# Shaping a nanobody interface against a BrnT family toxin

The target is a BrnT family toxin, the toxic partner in a bacterial toxin-antitoxin pair. The site considered here is a surface of beta strands, bordered by loops and helices, where aromatic and aliphatic side chains lie among charged ones.

Target sequence: MTLNFEWDDEKAASNLTKHHVAFEDAMLVFYDPHRLDRYDGREDYGEDRFLTIALVGTVELAVAYTVRDDTIRLISARKAERHERHDYWKNR

Starting nanobody sequence: EVQLVESGGRLVRTGGSLRLSCAASGSVSSINFMGWFRQAPGKEREVVALIFSGDGSTWHADFVKGRFTISRDNAKNTVYLQMNSLKPEDTAVYYCAAINLLTARRYWGQGTQVTVSS

Folding the sequences together gives this model.
Amino acid sequence: MTLNFEWDDEKAASNLTKHHVAFEDAMLVFYDPHRLDRYDGREDYGEDRFLTIALVGTVELAVAYTVRDDTIRLISARKAERHERHDYWKNR
Amino acid sequence: EVQLVESGGRLVRTGGSLRLSCAASGSVSSINFMGWFRQAPGKEREVVALIFSGDGSTWHADFVKGRFTISRDNAKNTVYLQMNSLKPEDTAVYYCAAINLLTARRYWGQGTQVTVSS
Repeated sequence: MTLNFEWDDEKAASNLTKHHVAFEDAMLVFYDPHRLDRYDGREDYGEDRFLTIALVGTVELAVAYTVRDDTIRLISARKAERHERHDYWKNR
Repeated sequence: EVQLVESGGRLVRTGGSLRLSCAASGSVSSINFMGWFRQAPGKEREVVALIFSGDGSTWHADFVKGRFTISRDNAKNTVYLQMNSLKPEDTAVYYCAAINLLTARRYWGQGTQVTVSS
């Protein structure tokens, strides 16, 4: 089963500079069967935004995204904060 | 491949209470989260409350906090919305939704009408 991903290339470049997380790595969070999902708010254009906290390699990431027709659109990706890491490991 | 069946919508008076139910069937093990959306006449559909399969966490929109509570019965694959202190502005068609993140698919029920009279 293969997920479809999309993102804005300019946003991906900005995210890499700011957070040191490539979107190509961030998309791997969705293959973690222990991931946690959250509601993250509403985009400026009315789309609902979600956050996934998951382990990629040895690093816990928090990835913001929207769900479109058959496609996950990545918005931002960063290392998980302390309380997010706590939630992830407590539930694992 | 996921079917959602809502029930419980009806006419109630301001200040009243109502419980909505959403039974899920089919490929339910693949659902990452479920929730309730509503759409009033002439308005866009809006999220009301969500429940996430991973750890059972919930989220409620600010306009319903303290009044509405989402919950789940895992044995029945059923999600509930307990609606208290109802106001006329809560009048809407309430839709159950389920999201499968592995396929990026959203599933919707047919909706159940809630009408709150003054």

Residues are numbered sequentially along each chain, not by an antibody scheme. Every structure and outcome below is a computational prediction, not a measurement.

Three binder loops, CDR1, CDR2 and CDR3, meet the target, helped by framework residues Val47 and others nearby in holding their shape. Each step makes one edit to the binder and compares the result with the parent, the best design so far.

## The target's Asp70 loop and Arg38 strand

Step 1 changes alanine 104 to isoleucine in CDR3, and predicted engagement of the target wanes sharply. In the parent, Ala104 lies against target Asp70 and Thr71, and its backbone hydrogen-bonds to that of Asp70. The variant cannot be placed reliably on the target. Such a close approach of backbones probably leaves little room for a branched side chain.

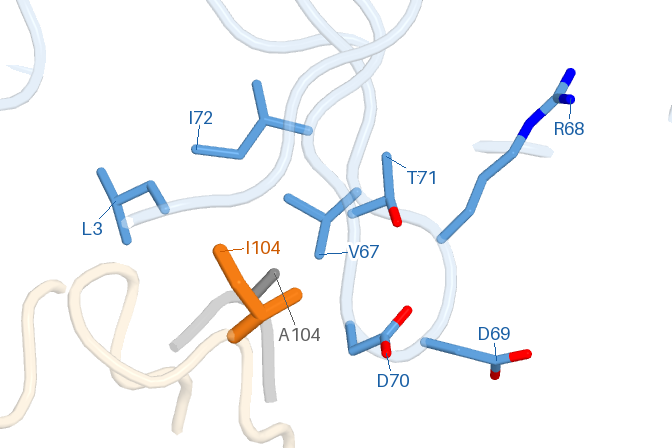
Alanine 104 to isoleucine, with the old side chain gray, the new one orange, and target residues including Asp70, Thr71 and Ile72 blue. Only one of the repeated predictions is pictured each time, with dashes for its possible hydrogen bonds; only those that persist from model to model count as bonds in the text.

Step 2 changes aspartate 55 to leucine in CDR2, and the complex is likely far looser than the parent's. Asp55 forms a salt bridge with target Arg38 and rests against Leu36 and Asn91. Leucine has a similar branched shape but no charge, and the variant has no dependable binding geometry, which suggests that the charge matters.

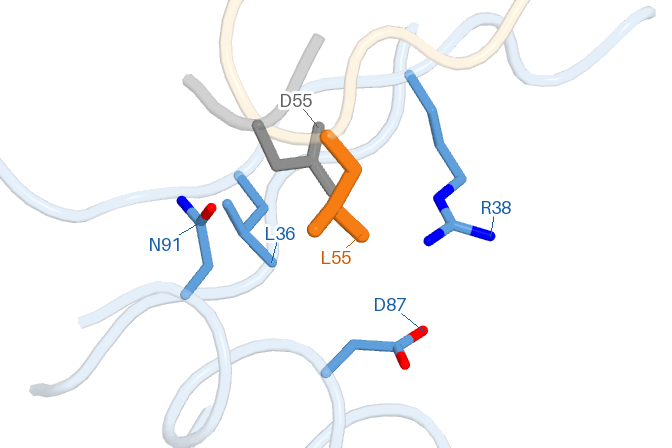
Aspartate 55 to leucine, beside target Leu36, Arg38 and Asn91.

Step 3, threonine 103 to leucine in CDR3, pushes predicted binding essentially nowhere. Thr103 only grazes target Leu3 and Asp70, whereas leucine reaches Met1. Binder Phe33 also gains contact with target Asp37, and binder Leu101 with target Phe30 and Arg35. These additions bring no clear benefit, so threonine stays.

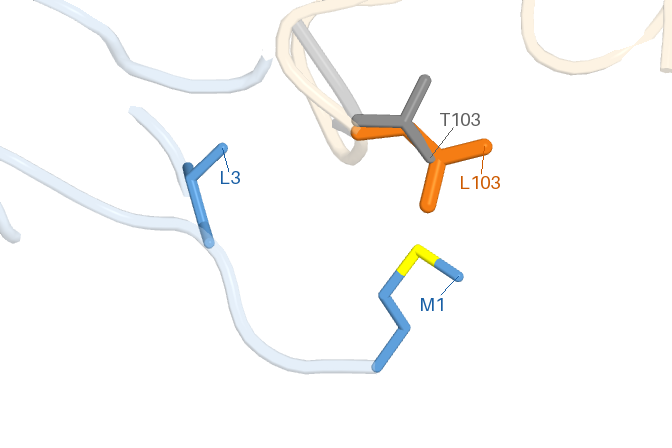
Threonine 103 to leucine, near target Met1 and Leu3.

Step 4 changes phenylalanine 52 to methionine in CDR2, and the computed verdict is an impaired binder. The Phe52 ring spans target Asp37, Arg38 and Tyr39, but methionine meets only Arg38. Binder Phe33 picks up contact with that stretch, while CDR3 loses its backbone hydrogen bond and salt bridge to target Asp70. A flexible chain seems a poor substitute for a flat ring here.

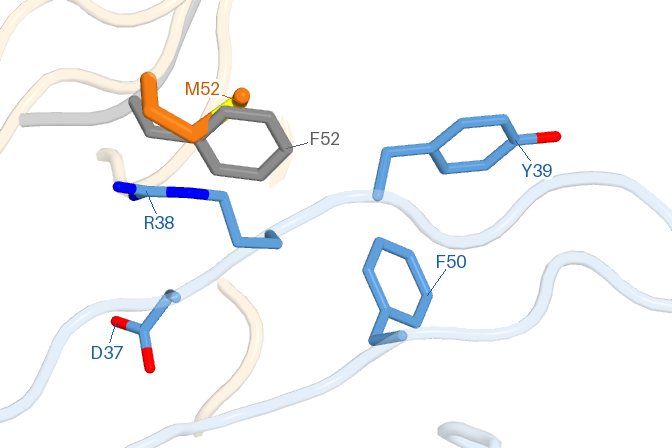
Phenylalanine 52 to methionine, with target Asp37, Arg38, Tyr39 and Phe50.

Step 5 changes tryptophan 59 to aspartate in CDR2. Next to the parent, this variant is predicted to bind worse. Either residue touches target Tyr39, so the contacts alone do not explain the result. Plausibly, a broad indole ring suits the tyrosine better than a small carboxylate that prefers water.

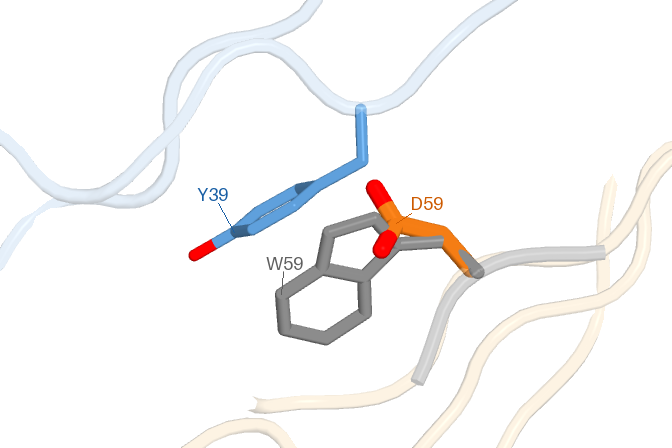
Tryptophan 59 to aspartate, beside target Tyr39.

## Side chains of CDR2 and CDR3

Step 6, threonine 103 to tyrosine, gives approximate parity in predicted affinity. Like leucine, tyrosine reaches target Met1, while binder Phe33 gains contact with target Asp37 and binder Leu101 with target Phe30. Position 103 appears to be peripheral, accepting bulk without profiting from it, and the parent is retained.

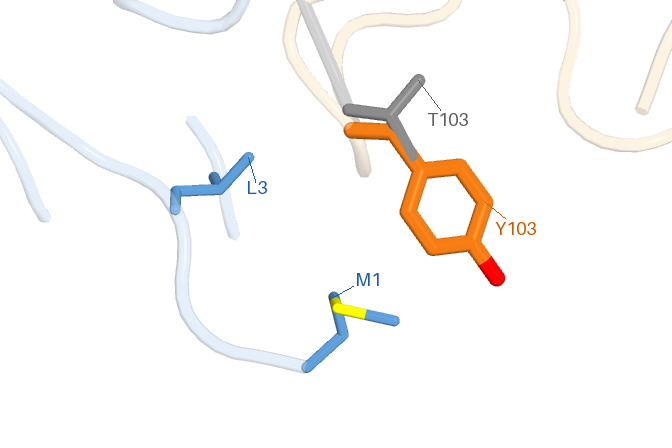
Threonine 103 to tyrosine, near target Met1 and Leu3.

Step 7 changes aspartate 55 to isoleucine, and modelled engagement falls steeply. No trustworthy bound arrangement emerges. Isoleucine could in principle lie against target Leu36, but it cannot replace the salt bridge to Arg38, the likely problem with leucine as well.

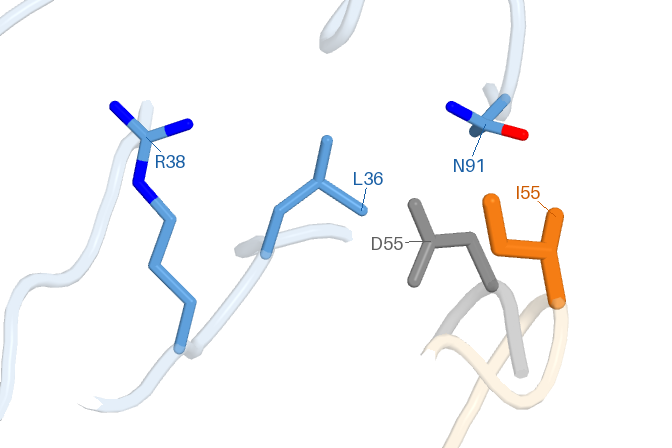
Aspartate 55 to isoleucine, with target Leu36, Arg38 and Asn91.

Step 8 changes phenylalanine 52 to tryptophan, and the complex is expected to be much looser than the parent's. Its structure is too uncertain for new contacts to be assigned. Aromatic character alone is evidently insufficient: the larger ring system may not fit where phenylalanine lies along target Asp37 to Tyr39.

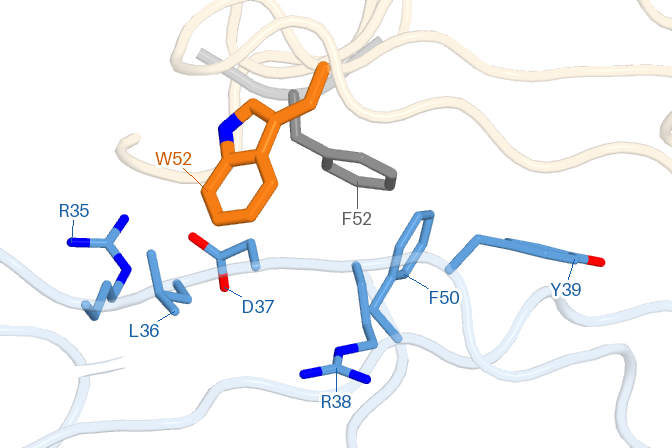
Phenylalanine 52 to tryptophan, with target Arg35 through Tyr39 and Phe50.

Step 9, leucine 101 to tyrosine in CDR3, pushes predicted binding downward. Leu101 sits against target Tyr65, while the new tyrosine merely brushes Leu3 and Arg35. Binder Asn32 gains a hydrogen bond to target Asp37, but binder Ala104 loses its backbone bond to target Asp70 and its contact with Thr71. The ring seems to unsettle the neighboring part of CDR3.

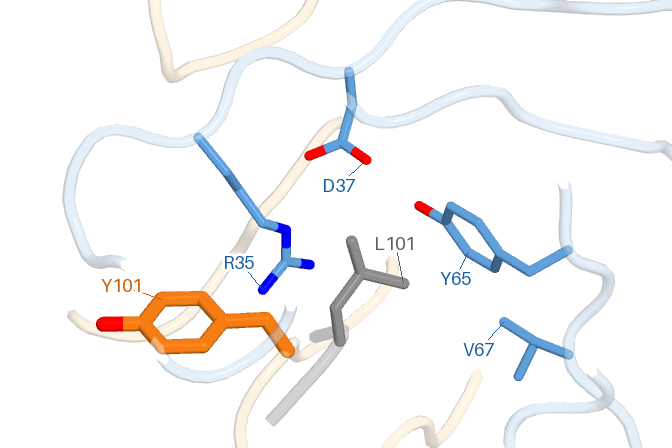
Leucine 101 to tyrosine, with target Arg35, Asp37, Tyr65 and Val67.

Step 10 changes alanine 104 to leucine, and the predicted verdict is a severely impaired binder. The close fit against target Asp70 and Thr71 gives way to an uncertain placement. Leucine branches farther from the backbone than isoleucine yet also fares badly, so size is probably the obstacle.

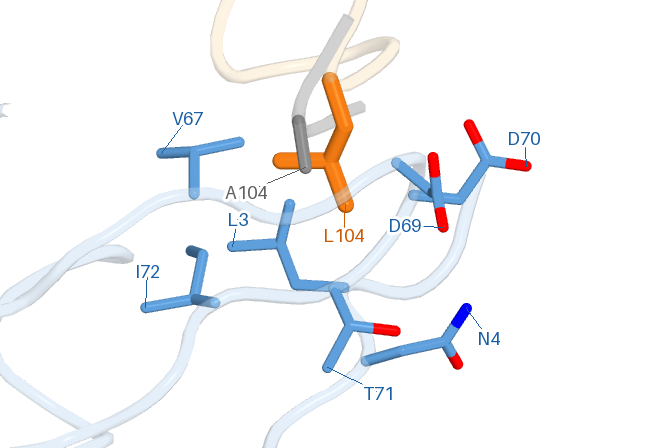
Alanine 104 to leucine, with target Leu3, Val67 and Asp69 through Ile72.

## CDR1 and the target's strand surface

Step 11 changes asparagine 32 to aspartate in CDR1. Compared with the parent, the variant is predicted to bind far better. Asn32 makes only glancing contact with target Arg35 and Asp37, whereas aspartate forms a salt bridge with Arg35. Binder Leu102 also gains contact with target Tyr31. The edit adds charge with almost no change of shape, and the attraction to Arg35 apparently outweighs repulsion from nearby Asp37. This variant becomes the parent.

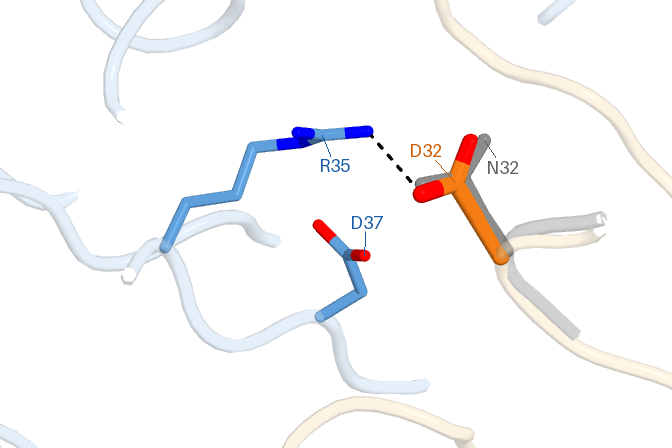
Asparagine 32 to aspartate, beside target Arg35 and Asp37.

Step 12, leucine 101 to phenylalanine, brings a large loss of predicted affinity. In the new parent, Leu101 nestles among target Phe30, Asp37 and Tyr65. With phenylalanine, no reliable complex is obtained. Since both side chains are hydrophobic, the difficulty probably lies in the ring's size and rigidity.

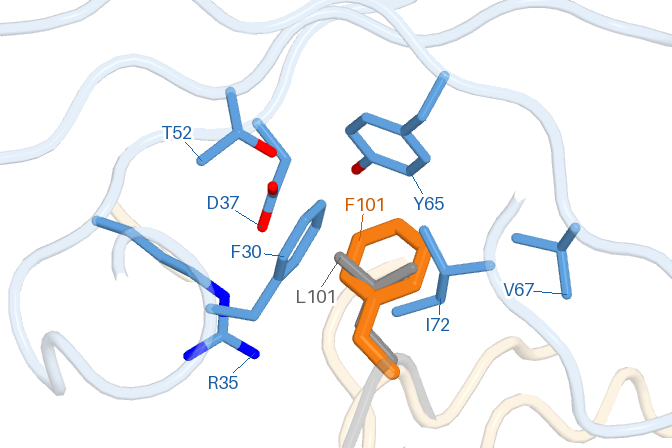
Leucine 101 to phenylalanine, with target residues including Phe30, Asp37 and Tyr65.

Step 13 changes phenylalanine 52 to tyrosine, and predicted engagement weakens. Tyrosine hydrogen-bonds to target Asp37 and to the backbone at Arg35 and Asp37, and its packing shifts from Arg38 and Tyr39 toward Leu36. Binder Phe33 gains contact with target Asp37 through Tyr39. However, binder Gly54 loses its backbone hydrogen bond to target Asn91, and binder Asp55 and Leu102 part from target Leu36 and Tyr31, respectively. The new hydrogen bonds seem not to repay this disturbance.

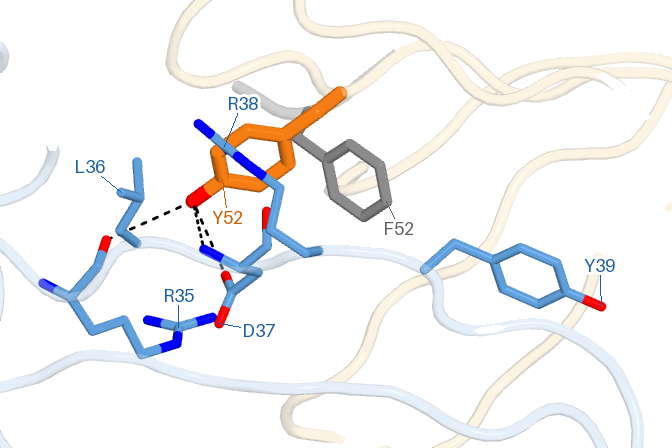
Phenylalanine 52 to tyrosine, along target Arg35 through Tyr39.

Step 14 changes phenylalanine 52 to glutamine, and the complex is likely looser than the parent's. Glutamine scarcely reaches target Asp37. Binder Phe33 gains packing against target Asp37 and Arg38, as does binder Ser57 against Arg38. Yet binder Gly54 loses its bond to target Asn91, and binder Asp55 leaves target Leu36 and Asn91. The phenyl ring may therefore help seat the rest of CDR2.

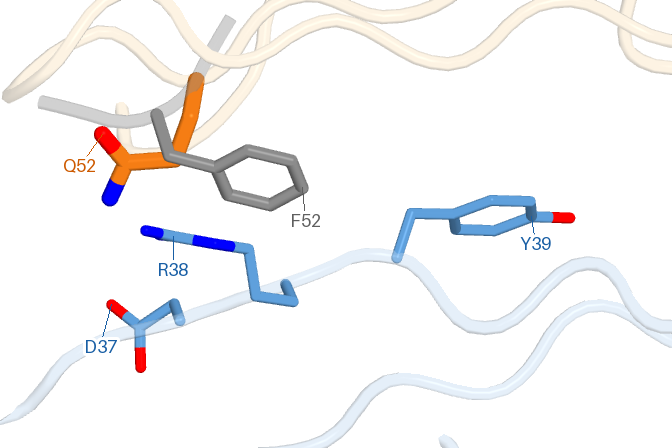
Phenylalanine 52 to glutamine, with target Asp37, Arg38 and Tyr39.

Step 15, aspartate 55 to threonine, drives predicted binding far downward. The variant finds no convincing position on the target. Threonine is small and polar but cannot form the salt bridge with target Arg38. Together with leucine and isoleucine, it points to a need for negative charge that polarity alone does not meet.

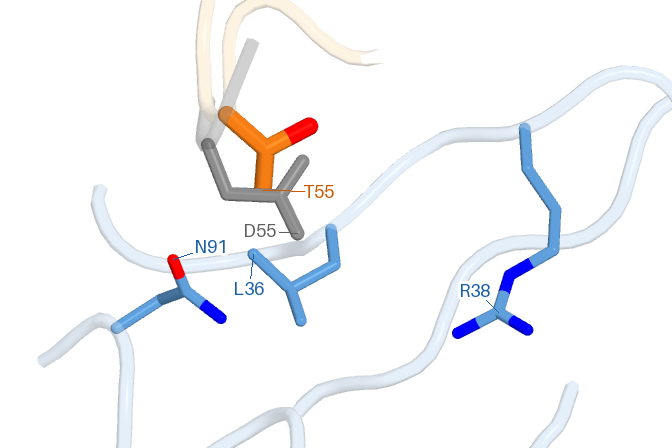
Aspartate 55 to threonine, near target Leu36, Arg38 and Asn91.

Step 16 changes leucine 101 to histidine, and the modelled verdict is a much poorer binder. Histidine touches target Tyr65 and hydrogen-bonds to it, but lacks leucine's contacts with Phe30 and Asp37. Binder Leu102 also leaves target Tyr31, and binder Arg106 loses its hydrogen bond to the target's Val67 backbone. Once again, a ring appears ill suited to the space that leucine fills.

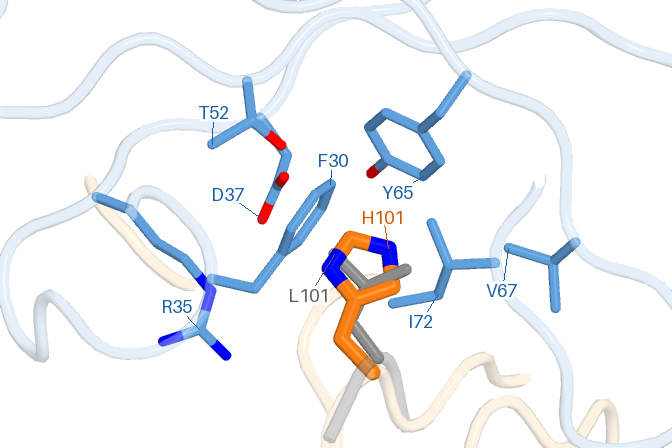
Leucine 101 to histidine, with target residues including Phe30, Tyr65 and Val67.

Step 17 changes phenylalanine 52 to leucine. Set beside the parent, the variant is expected to bind far worse. Leucine keeps contact with target Asp37 but not Arg38 or Tyr39, which binder Phe33 now meets, and binder Ile99 reaches target Phe50. As with glutamine, binder Gly54 and Asp55 lose their hold around target Leu36 and Asn91. Hydrophobicity seems insufficient without the ring's shape.

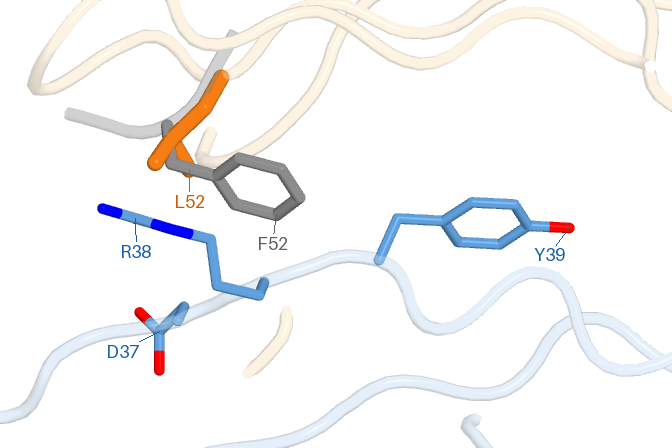
Phenylalanine 52 to leucine, beside target Asp37, Arg38 and Tyr39.

## Around target Val67 and Phe50

Step 18, arginine 106 to lysine in CDR3, yields a gain in predicted affinity. Lysine preserves the positive charge and the hydrogen bond to the backbone of target Val67, and it also packs against that valine. Its slimmer tip may permit a closer fit than arginine's broad guanidinium group. The edit joins Asp32 in the parent.

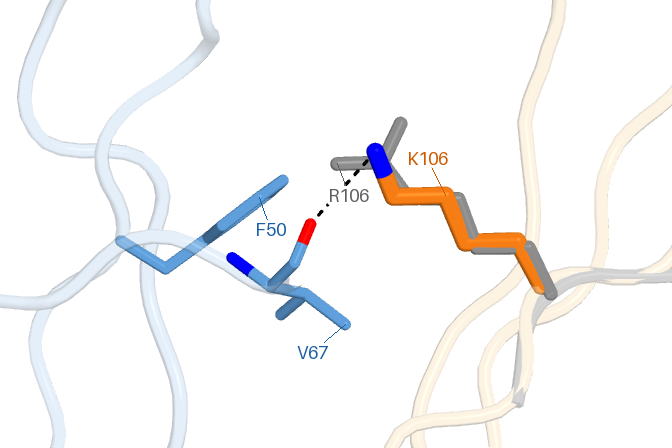
Arginine 106 to lysine, with target Phe50 and Val67.

Step 19 changes phenylalanine 33 to isoleucine in CDR1, and computed engagement of the target strengthens. Isoleucine keeps the contact with target Phe50, and binder Phe52 and Ile99 now meet that ring too. The smaller side chain probably lets its neighbors close around Phe50. This edit is also kept.

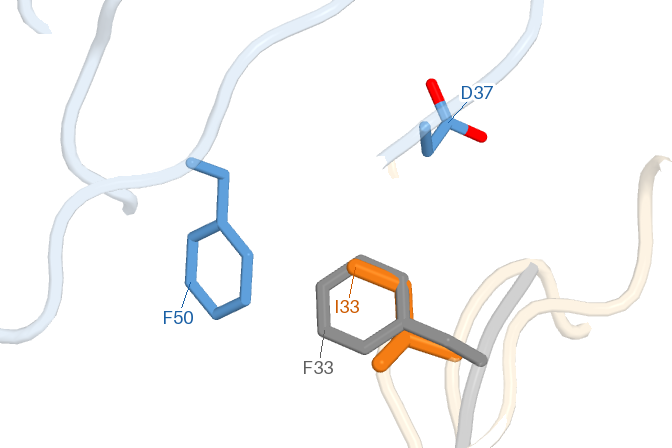
Phenylalanine 33 to isoleucine, with target Asp37 and Phe50.

## The interface as a whole

The best design combines asparagine 32 to aspartate, phenylalanine 33 to isoleucine and arginine 106 to lysine. It is predicted to bind far better than the starting nanobody, and its interface is modelled with confidence.

Final nanobody sequence: EVQLVESGGRLVRTGGSLRLSCAASGSVSSIDIMGWFRQAPGKEREVVALIFSGDGSTWHADFVKGRFTISRDNAKNTVYLQMNSLKPEDTAVYYCAAINLLTARKYWGQGTQVTVSS

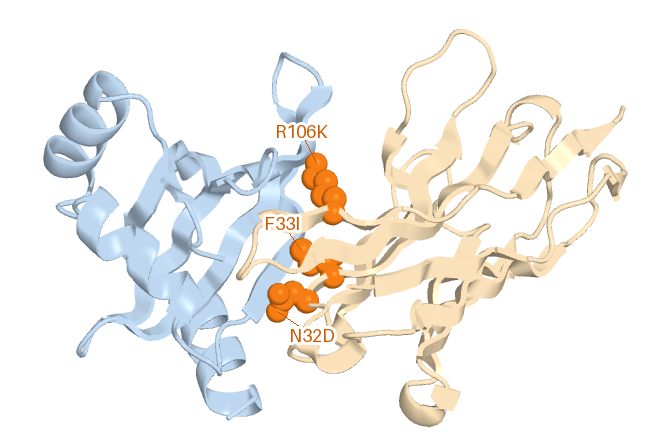
The whole final complex, with the target pale blue, the binder pale orange, and the edited side chains Asp32, Ile33 and Lys106 as orange spheres.

The predictions favor a binder that answers the target's arginines with carboxylates: Asp32 opposite target Arg35, and Asp55 opposite target Arg38. Every uncharged replacement tried at position 55 carries a heavy cost.

Packing positions call for particular shapes. Binder position 52 does best with phenylalanine along target Asp37 to Tyr39, position 59 prefers tryptophan to aspartate against target Tyr39, and position 101 prefers leucine beside target Tyr65. Isoleucine at 33 suits target Phe50, lysine at 106 suits target Val67, and a small alanine at 104 appears to let the binder's backbone pair with that of target Asp70.

The predictions argue against bulk at 104, aromatic rings at 101, and larger, more polar or nonaromatic substitutes at 52, while enlarging 103 earns nothing evident. Across this surface, they favor new contacts that leave the existing fit of CDR2 and CDR3 intact.